# Fitting a minibinder to a thioredoxin family protein

How does a binder grip a helix made largely of glycine, valine, leucine and threonine? Such a surface offers few polar side chains to pair with, and its charged groups gather toward one end. That is the problem posed by this target, a thioredoxin family protein from Roseobacteraceae, or possibly one domain of it. All structures here are modelled, and every verdict on binding is a prediction drawn from them, not a measurement.

Target sequence: MAWIGGGVVVLGGATLFGTRSVLAKVAERDLTRLGQGVPTVVQVHDPQCPTCNALQSQTRQALKGFGQDELQYLVADIKTQEGQSFAGRYGVPHVTLLLFDGEGNLVETLQGMRPAAELRPAFERLAK

Starting binder: DLIIIQIIIVIIKIIIIIIIEYLYNNPDDGGDDKKKEKLIKKLAKILYKLDKIHEKIQDEIKKL

Structure prediction before any mutation:
């Protein structure tokens, strides 16, 4: 025990990291976080759609540099009933980004695959 | 003691993570996705509480 088991500390640390990654994934899909004071980008997403995955990659790239309290990213997964109902409420297909202000008002809709360079100015205007 | 407690927490976390990943990868249940979403949220709350306990235990182990 005097070594304090370097393996035990590494395993504990890796598990903490893995736990926080899973919690972040769950938090991204919690659409009730919308309108709670943080401007939010909601991606209407199909995880089996390659174009959706490409848009998600560009969106995450464009989100770099924003703190969690400045600009939030949520996923409305159309493979779930909650995500499908969300998409239906706003009348949008997958491959869509919905930009909401901190009060939950829809400010802008971006449909289709877009590079991060196009998304970044819109996110900067939203986070202002 | 603390090491045994950490091993137990790690095992519980892994089980919860596997269940959450399974639920996300199998959303088609014949029309009862709301039960799956509720379960995922409950499991995430448990996992969050365990993460806080685990962080404390890890810090105490590092002091030894």
């Amino acid at each position: 025990m005097a070594w304090i088991g370097g393996g035990v500390v590494v395993l504990g640390g890796a598990t903490l990291f893995g736990t926080r990654s899973v919690l972040a994934k769950v938090a991204e899909r919690d659409l009730t976080r919308l309108g709670q004071g943080v401007p939010t980008v909601v991606q209407v997403h199909d995880p089996q759609c390659p174009t959706c995955n490409a848009l998600q990659s560009q969106t995450r790239q464009a989100l770099k540099g924003f703190g969690q309290d400045e600009l939030q990213y949520l996923v409305a997964d159309i493979k779930t009933q909650e995500g499908q109902s969300f998409a239906g409420r706003y009348g949008v297909p997958h491959v869509t980004l919905l930009l909401f202000d901190g009060e939950g008002n829809l400010v802008e809709t971006l449909q289709g695959m877009r590079p991060a360079a196009e998304l970044r100015p819109a996110f900067e205007r939203l986070a202002k | 003691d603390l090491i045994i407690i950490q091993i137990i927490i790690v095992i519980i976390k892994i089980i919860i993570i596997i269940i959450i990943e399974y639920l996300y990868n199998n959303p088609d249940d014949g029309g009862d996705d709301k039960k799956k979403e509720k379960l995922i949220k409950k499991l995430a709350k448990i996992l969050y509480k365990l993460d806080k306990i685990h962080e404390k235990i890890q810090d105490e182990i590092k002091k030894l």

The 64-residue binder lays two helices along the target helix, from target Val8 to Arg29. Each step mutates the best design so far, initially this starting binder.

## Step 1

Q: What would you expect tyrosine 48 to arginine to do to binding?

A: Probably nothing, so it is not kept. Either side chain, on the binder's second helix, rests against target Leu23, suggesting that arginine's hydrocarbon stem can stand in for the ring.

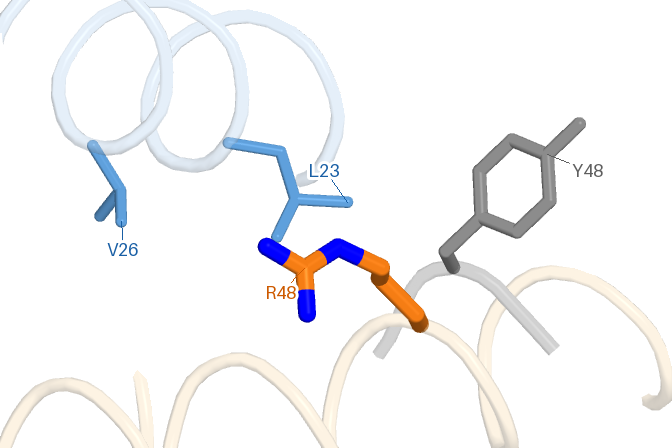
Tyrosine 48 to arginine, with the old side chain in gray, the new in orange, and target Leu23 and Val26 in blue. In every panel, a dashed line is a polar contact in that particular model; a bond that most other predictions lack is treated as absent in the text.

## Step 2

Q: How would lysine 13 to methionine and tyrosine 24 to methionine change the interaction?

A: They likely wouldn't, and neither is kept. On the first helix, Met13 still touches target Thr15 and Thr19 but loses the hydrogen bond to Thr19, while Met24 lets go of target Val26. New packing elsewhere may compensate.

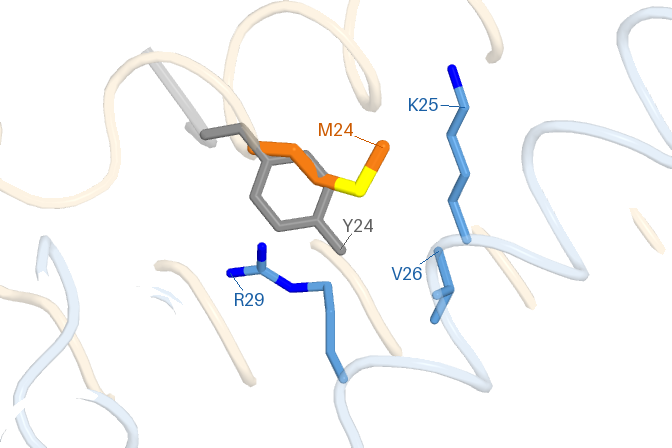
Tyrosine 24 to methionine, beside target Lys25, Val26 and Arg29.

## Step 3

Q: Do leucine 47 to serine and histidine 54 to tyrosine improve on the best design so far?

A: No, predicted binding declines. Binder Leu47 originally meets target Thr19, Val22 and Leu23, and His54 covers target Gly12, Thr15 and Leu16. The variant cannot be placed reliably, so lost hydrophobic packing is only a possible cause.

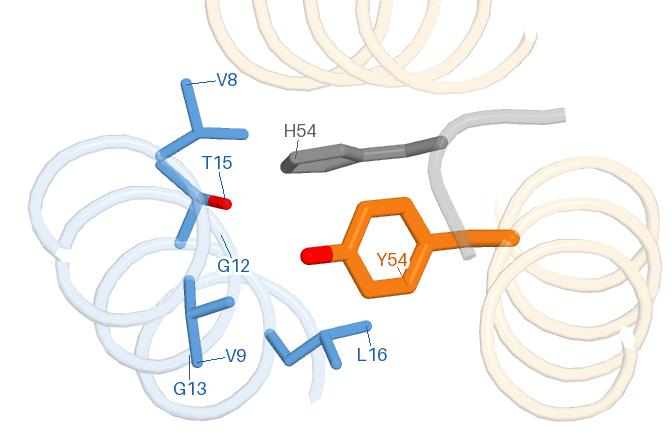
Histidine 54 to tyrosine, near target Gly12, Thr15 and Leu16.

## Step 4

Q: What should lysine 13 to histidine, isoleucine 20 to valine and leucine 47 to phenylalanine do to binding?

A: Probably weaken it. The original side chains together surround target Thr19 and Val22. Reshaping all three may spoil that fit, but there is no dependable pose to show how.

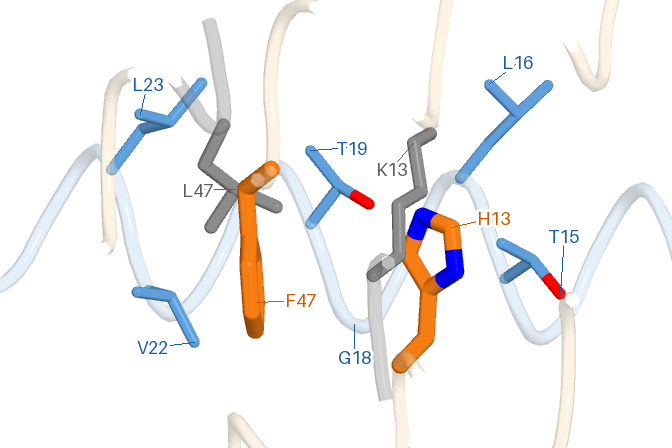
Leucine 47 to phenylalanine and lysine 13 to histidine, around target Thr15, Thr19, Val22 and Leu23.

## Step 5

Q: How would leucine 47 to tyrosine and histidine 54 to asparagine affect the interaction?

A: They are predicted to weaken it, and the binder's placement is again uncertain. Leucine may be the size that suits target Thr19 and Leu23, although none of its replacements is tested alone.

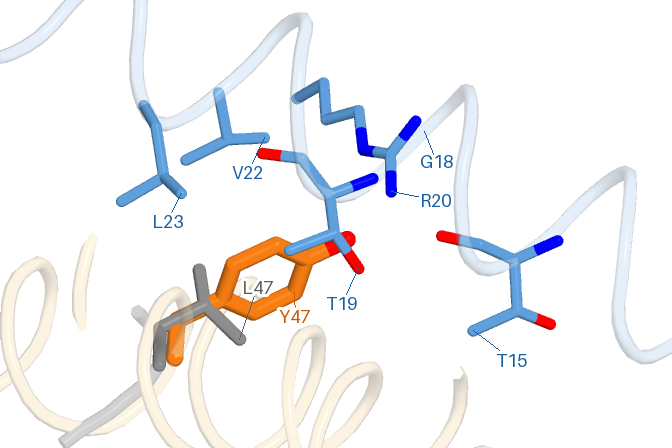
Leucine 47 to tyrosine, laid onto the earlier design's pose near target Thr19, Val22 and Leu23.

## Step 6

Q: Does glutamine 6 to histidine improve binding?

A: Yes, predicted binding improves, and His6 is carried forward. On the first helix, glutamine's hydrogen bond to the backbone of target Val8 gives way to packing against that residue. A flat ring plausibly covers this glycine-rich stretch better than a flexible amide.

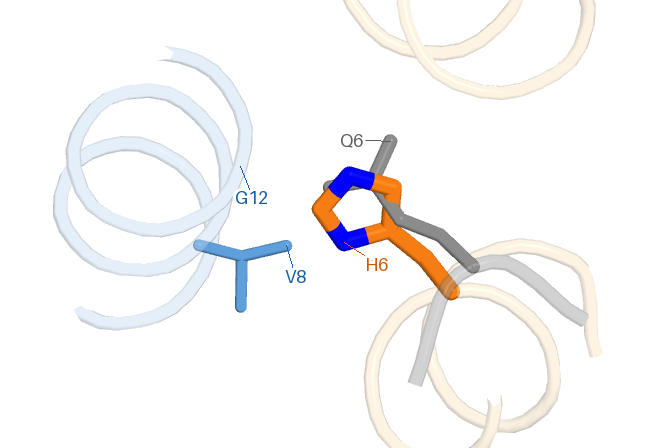
Glutamine 6 to histidine, beside target Val8 and Gly12.

## Step 7

Q: What would you expect from tyrosine 24 to glutamine with isoleucine 40 to histidine?

A: Probably weaker binding. Both original residues touch target Val26, one from each binder helix. More polar replacements may suit that valine poorly, though the model settles on no trustworthy arrangement.

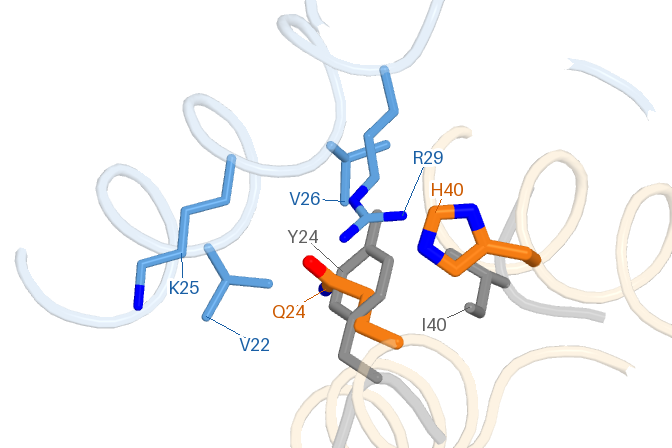
Tyrosine 24 to glutamine and isoleucine 40 to histidine, near target Val22, Lys25, Val26 and Arg29.

## Step 8

Q: How would isoleucine 7 to leucine and aspartate 33 to tyrosine change the interaction?

A: They are predicted to strengthen it, and both are kept. Neither original residue holds a steady contact. Leu7 only grazes target Leu11, while Tyr33, on the second helix, lies against target Gln81 and Glu82. Packing beyond the main target helix may explain the gain, but the mutations are not tested separately.

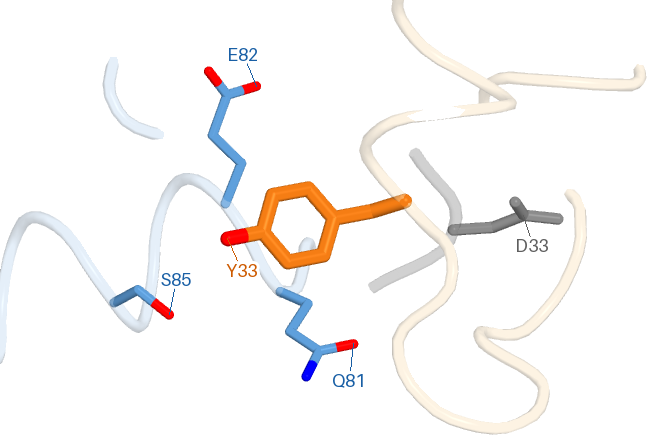
Aspartate 33 to tyrosine near target Gln81, Glu82 and Ser85, with the old binder laid onto the new pose.

## Step 9

Q: Does valine 10 to threonine improve on the best design so far?

A: No, modelled binding declines. Both residues touch target Leu11 and Thr15, but threonine swaps a methyl for a hydroxyl, which is probably costly to bury. Binder His54 and Ile61 also lose contact with target Gly12 and Val8, respectively.

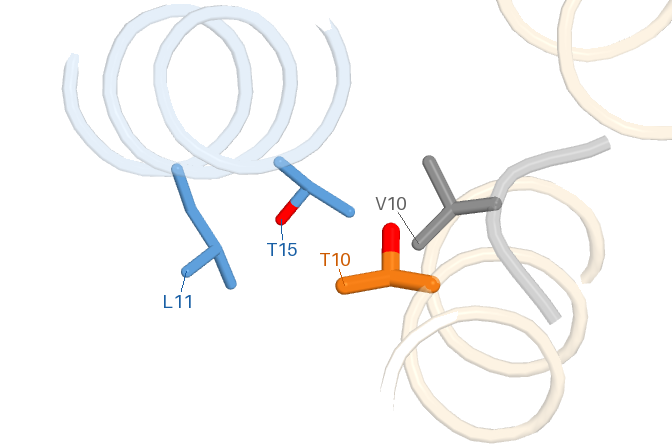
Valine 10 to threonine, beside target Leu11 and Thr15.

## Step 10

Q: What should lysine 13 to methionine with tyrosine 24 to leucine do to binding?

A: Probably weaken it. Met13 gives up target Thr19, hydrogen bond included, and Leu24 no longer reaches target Val26. Binder Val10 also loses its packing. These losses seem to outweigh new contacts at target Gly18 and Val22.

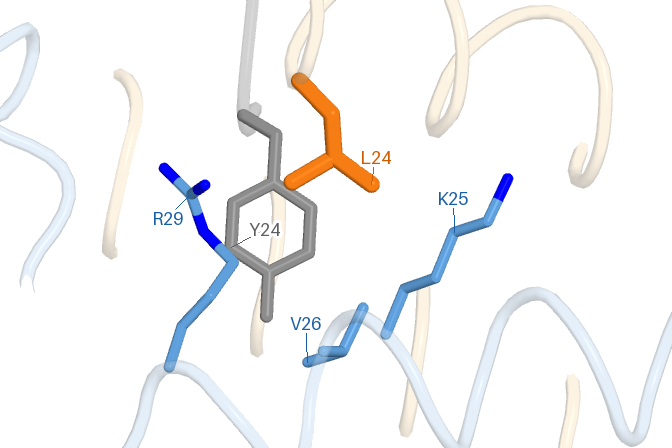
Tyrosine 24 to leucine, beside target Lys25, Val26 and Arg29.

## Step 11

Q: How would valine 10 to threonine, histidine 54 to glutamine and lysine 62 to leucine alter the interaction?

A: They are expected to weaken it. Thr10, already unfavorable alone, keeps its neighbors, and Leu62 still meets target Val9. Gln54 only brushes the patch that histidine covers, and binder Gln58 loses its hold, suggesting a looser second helix.

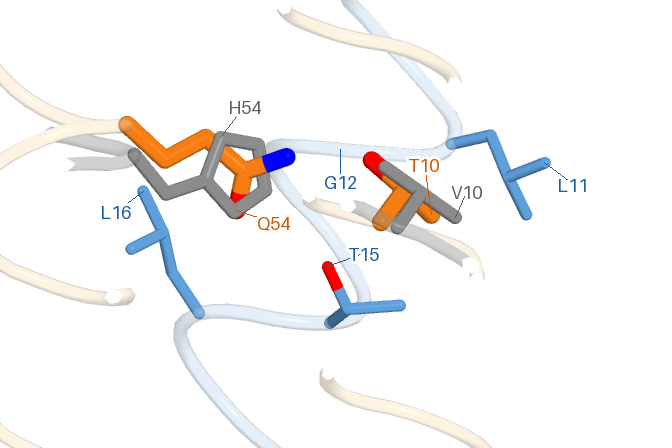
Histidine 54 to glutamine and valine 10 to threonine, near target Leu11, Gly12, Thr15 and Leu16.

## Step 12

Q: Is binding better with valine 10 to threonine and lysine 36 to arginine?

A: No, it declines in the prediction. Unlike lysine, Arg36 hydrogen-bonds to the backbone of target Lys79. Thr10 still sits against target Leu11 and Thr15, and the new bond apparently fails to offset its cost.

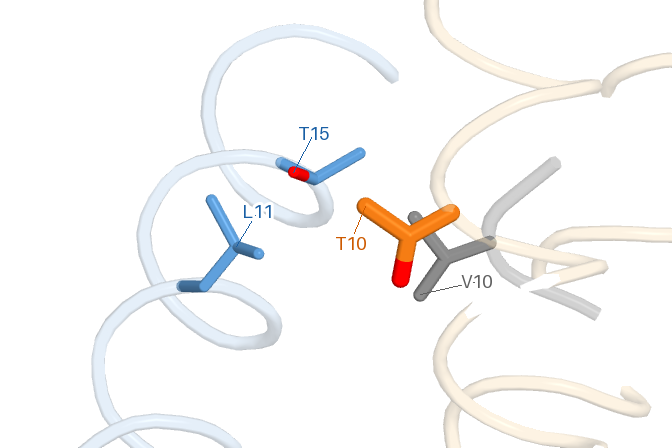
Valine 10 to threonine, with target Leu11 and Thr15.

## Step 13

Q: What would you expect from histidine 54 to glutamine with glutamine 58 to isoleucine?

A: Probably weaker binding. Gln54 gains a hydrogen bond to target Thr15 but leaves target Gly12. Ile58 touches target Val9 and Gly12, yet cannot make glutamine's bond to the Val9 backbone. The original pair may better match the backbone exposed around these glycines.

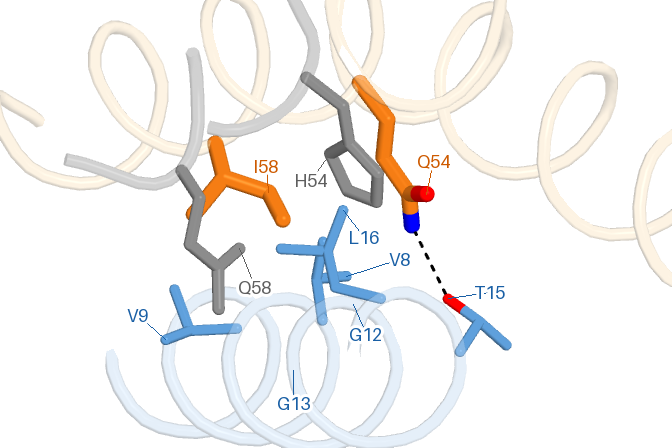
Glutamine 58 to isoleucine and histidine 54 to glutamine, near target Val9, Gly12, Thr15 and Leu16.

## Step 14

Q: How would lysine 13 to methionine, isoleucine 17 to glutamine and histidine 54 to glutamine change the interaction?

A: They are predicted to weaken it greatly. Met13 loses its hydrogen bond, although Gln17 forms new ones to target Thr15 and Thr19, and Gln54 to target Gly12. Such bonds may not repay the cost of stripping water from amides, particularly where isoleucine meets target Val22.

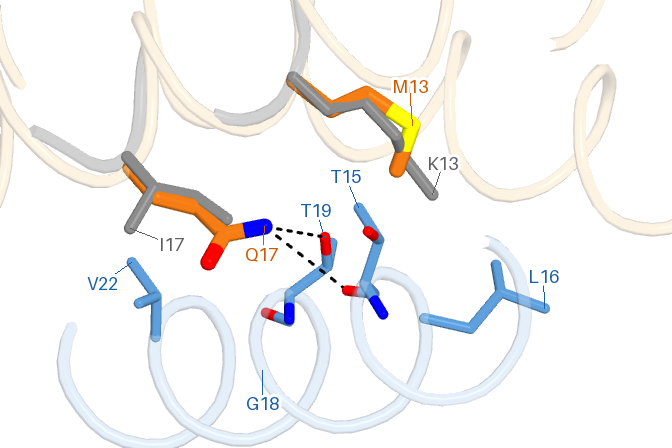
Isoleucine 17 to glutamine and lysine 13 to methionine near target Thr15, Thr19 and Val22, with the old binder laid onto the new pose.

## Step 15

Q: Do valine 10 to histidine, isoleucine 17 to glutamine and aspartate 28 to glutamate improve binding?

A: No, predicted binding falls sharply. Two hydrophobic residues facing target Leu11, Thr15 and Val22 turn polar, and a binder loop residue beside target Gln81 lengthens. Added polarity is a plausible cause, but no reliable pose confirms it.

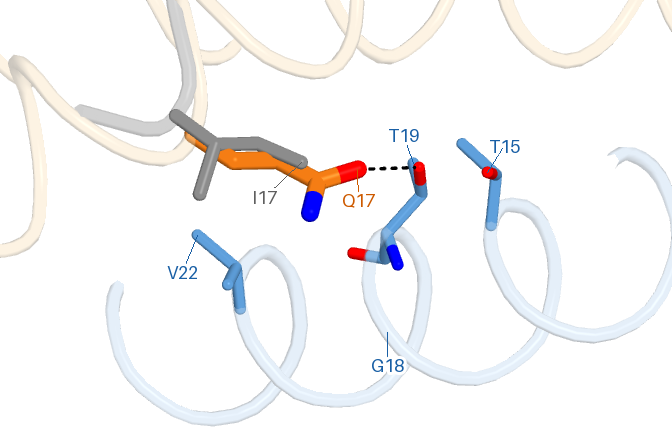
Isoleucine 17 to glutamine, near target Thr15, Gly18, Thr19 and Val22.

## Step 16

Q: What should tyrosine 33 to proline with aspartate 51 to leucine do to binding?

A: Probably weaken it. Pro33 abandons target Gln81 and Glu82. Leu51 adds packing against target Leu16 but forfeits the salt bridge to target Arg20. The missing aromatic contact may matter, though the two effects cannot be separated.

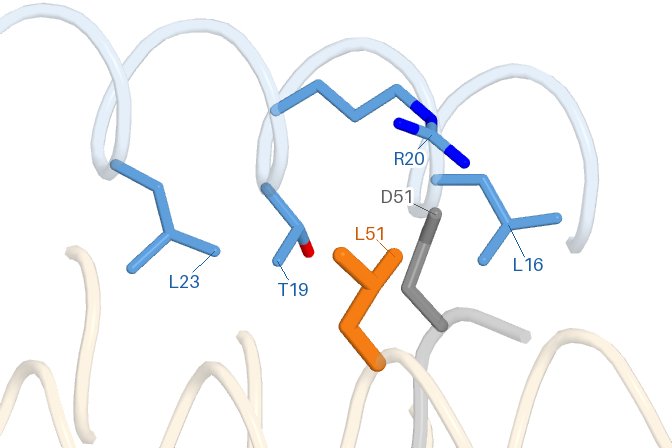
Aspartate 51 to leucine, among target Leu16, Thr19, Arg20 and Leu23.

## Step 17

Q: How would valine 10 to leucine and alanine 44 to leucine affect the interaction?

A: They are expected to weaken it greatly. Binder Val10 fits against target Leu11 and Thr15, and binder Ala44 against target Val26. Larger side chains may push the helices off the target, although the variant's placement is too uncertain to tell.

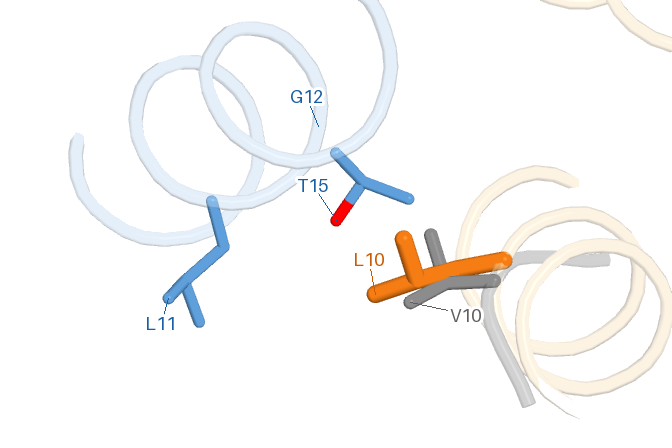
Valine 10 to leucine, beside target Leu11, Gly12 and Thr15.

## Step 18

Q: Do tyrosine 24 to leucine, lysine 36 to arginine and aspartate 51 to alanine improve on the best design so far?

A: Yes, predicted binding improves greatly, and all three are kept. The binder shifts, and Arg36 makes a salt bridge with target Asp77 and a hydrogen bond to the target's Lys79 backbone, despite lying near target Arg29. Leu24 retains only target Arg29, while Ala51 gives up target Arg20 and just skims target Thr19.

Leu24 and Arg36 each appear in earlier, poorer variants, so the benefit may depend on the combination. Perhaps the smaller side chains let the binder settle where arginine reaches the aspartate.

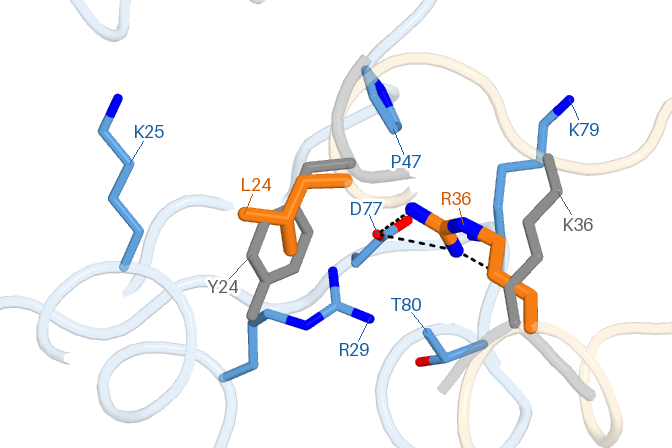
Tyrosine 24 to leucine and lysine 36 to arginine near target Arg29, Asp77 and Lys79, with the old binder laid onto the new pose.

## Step 19

Q: What would you expect lysine 13 to methionine and lysine 34 to glutamate to do to binding?

A: Probably nothing, and neither is kept. Met13 replaces lysine's now glancing contacts with packing against target Thr15, while binder Ile14 loses that contact. Position 34 hardly reaches target Gln81 with either charge, which may explain its tolerance.

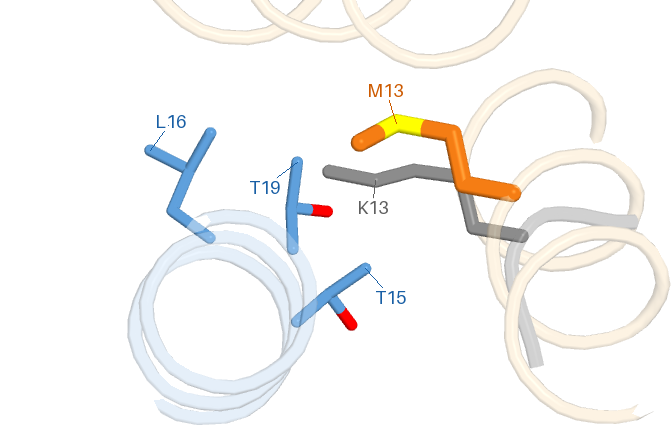
Lysine 13 to methionine, beside target Thr15, Leu16 and Thr19.

## What this target wants from a binder

The best design overall comes from step 18 and carries His6, Leu7, Leu24, Tyr33, Arg36 and Ala51.

Final binder: DLIIIHLIIVIIKIIIIIIIEYLLNNPDDGGDYKKREKLIKKLAKILYKLAKIHEKIQDEIKKL

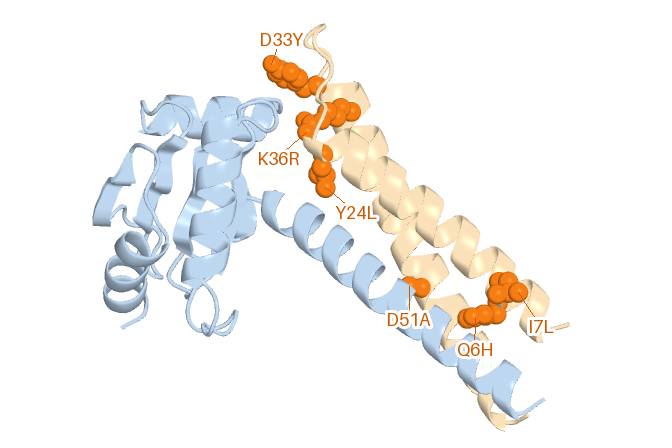
The final complex, with the target in pale blue, the binder in pale orange and side chains that differ from the start as orange spheres.

The predictions favor a closely fitted, mostly hydrophobic face along the target helix. That means histidine at binder position 6 against target Val8, valine at 10 against target Thr15, and isoleucines at 17 and 20 against target Val22. On the second helix, binder Ile40 and the small Ala44 meet target Val26, and Leu47 meets target Thr19 and Leu23.

They also favor a second foothold around target Asp77 to Thr80, with tyrosine at binder position 33 and arginine at 36, accompanied by smaller residues at 24 and 51. These gains are seen only in combinations. Binder positions 13, 34 and 48 tolerate some change.

The clearest thing to avoid is a polar residue at binder position 10. Grouped mutations also argue against polarity at 17 or 40, extra bulk at 10 and 44, and replacing Leu47 or His54. On this surface, extra hydrogen bonds alone do not ensure better predicted binding.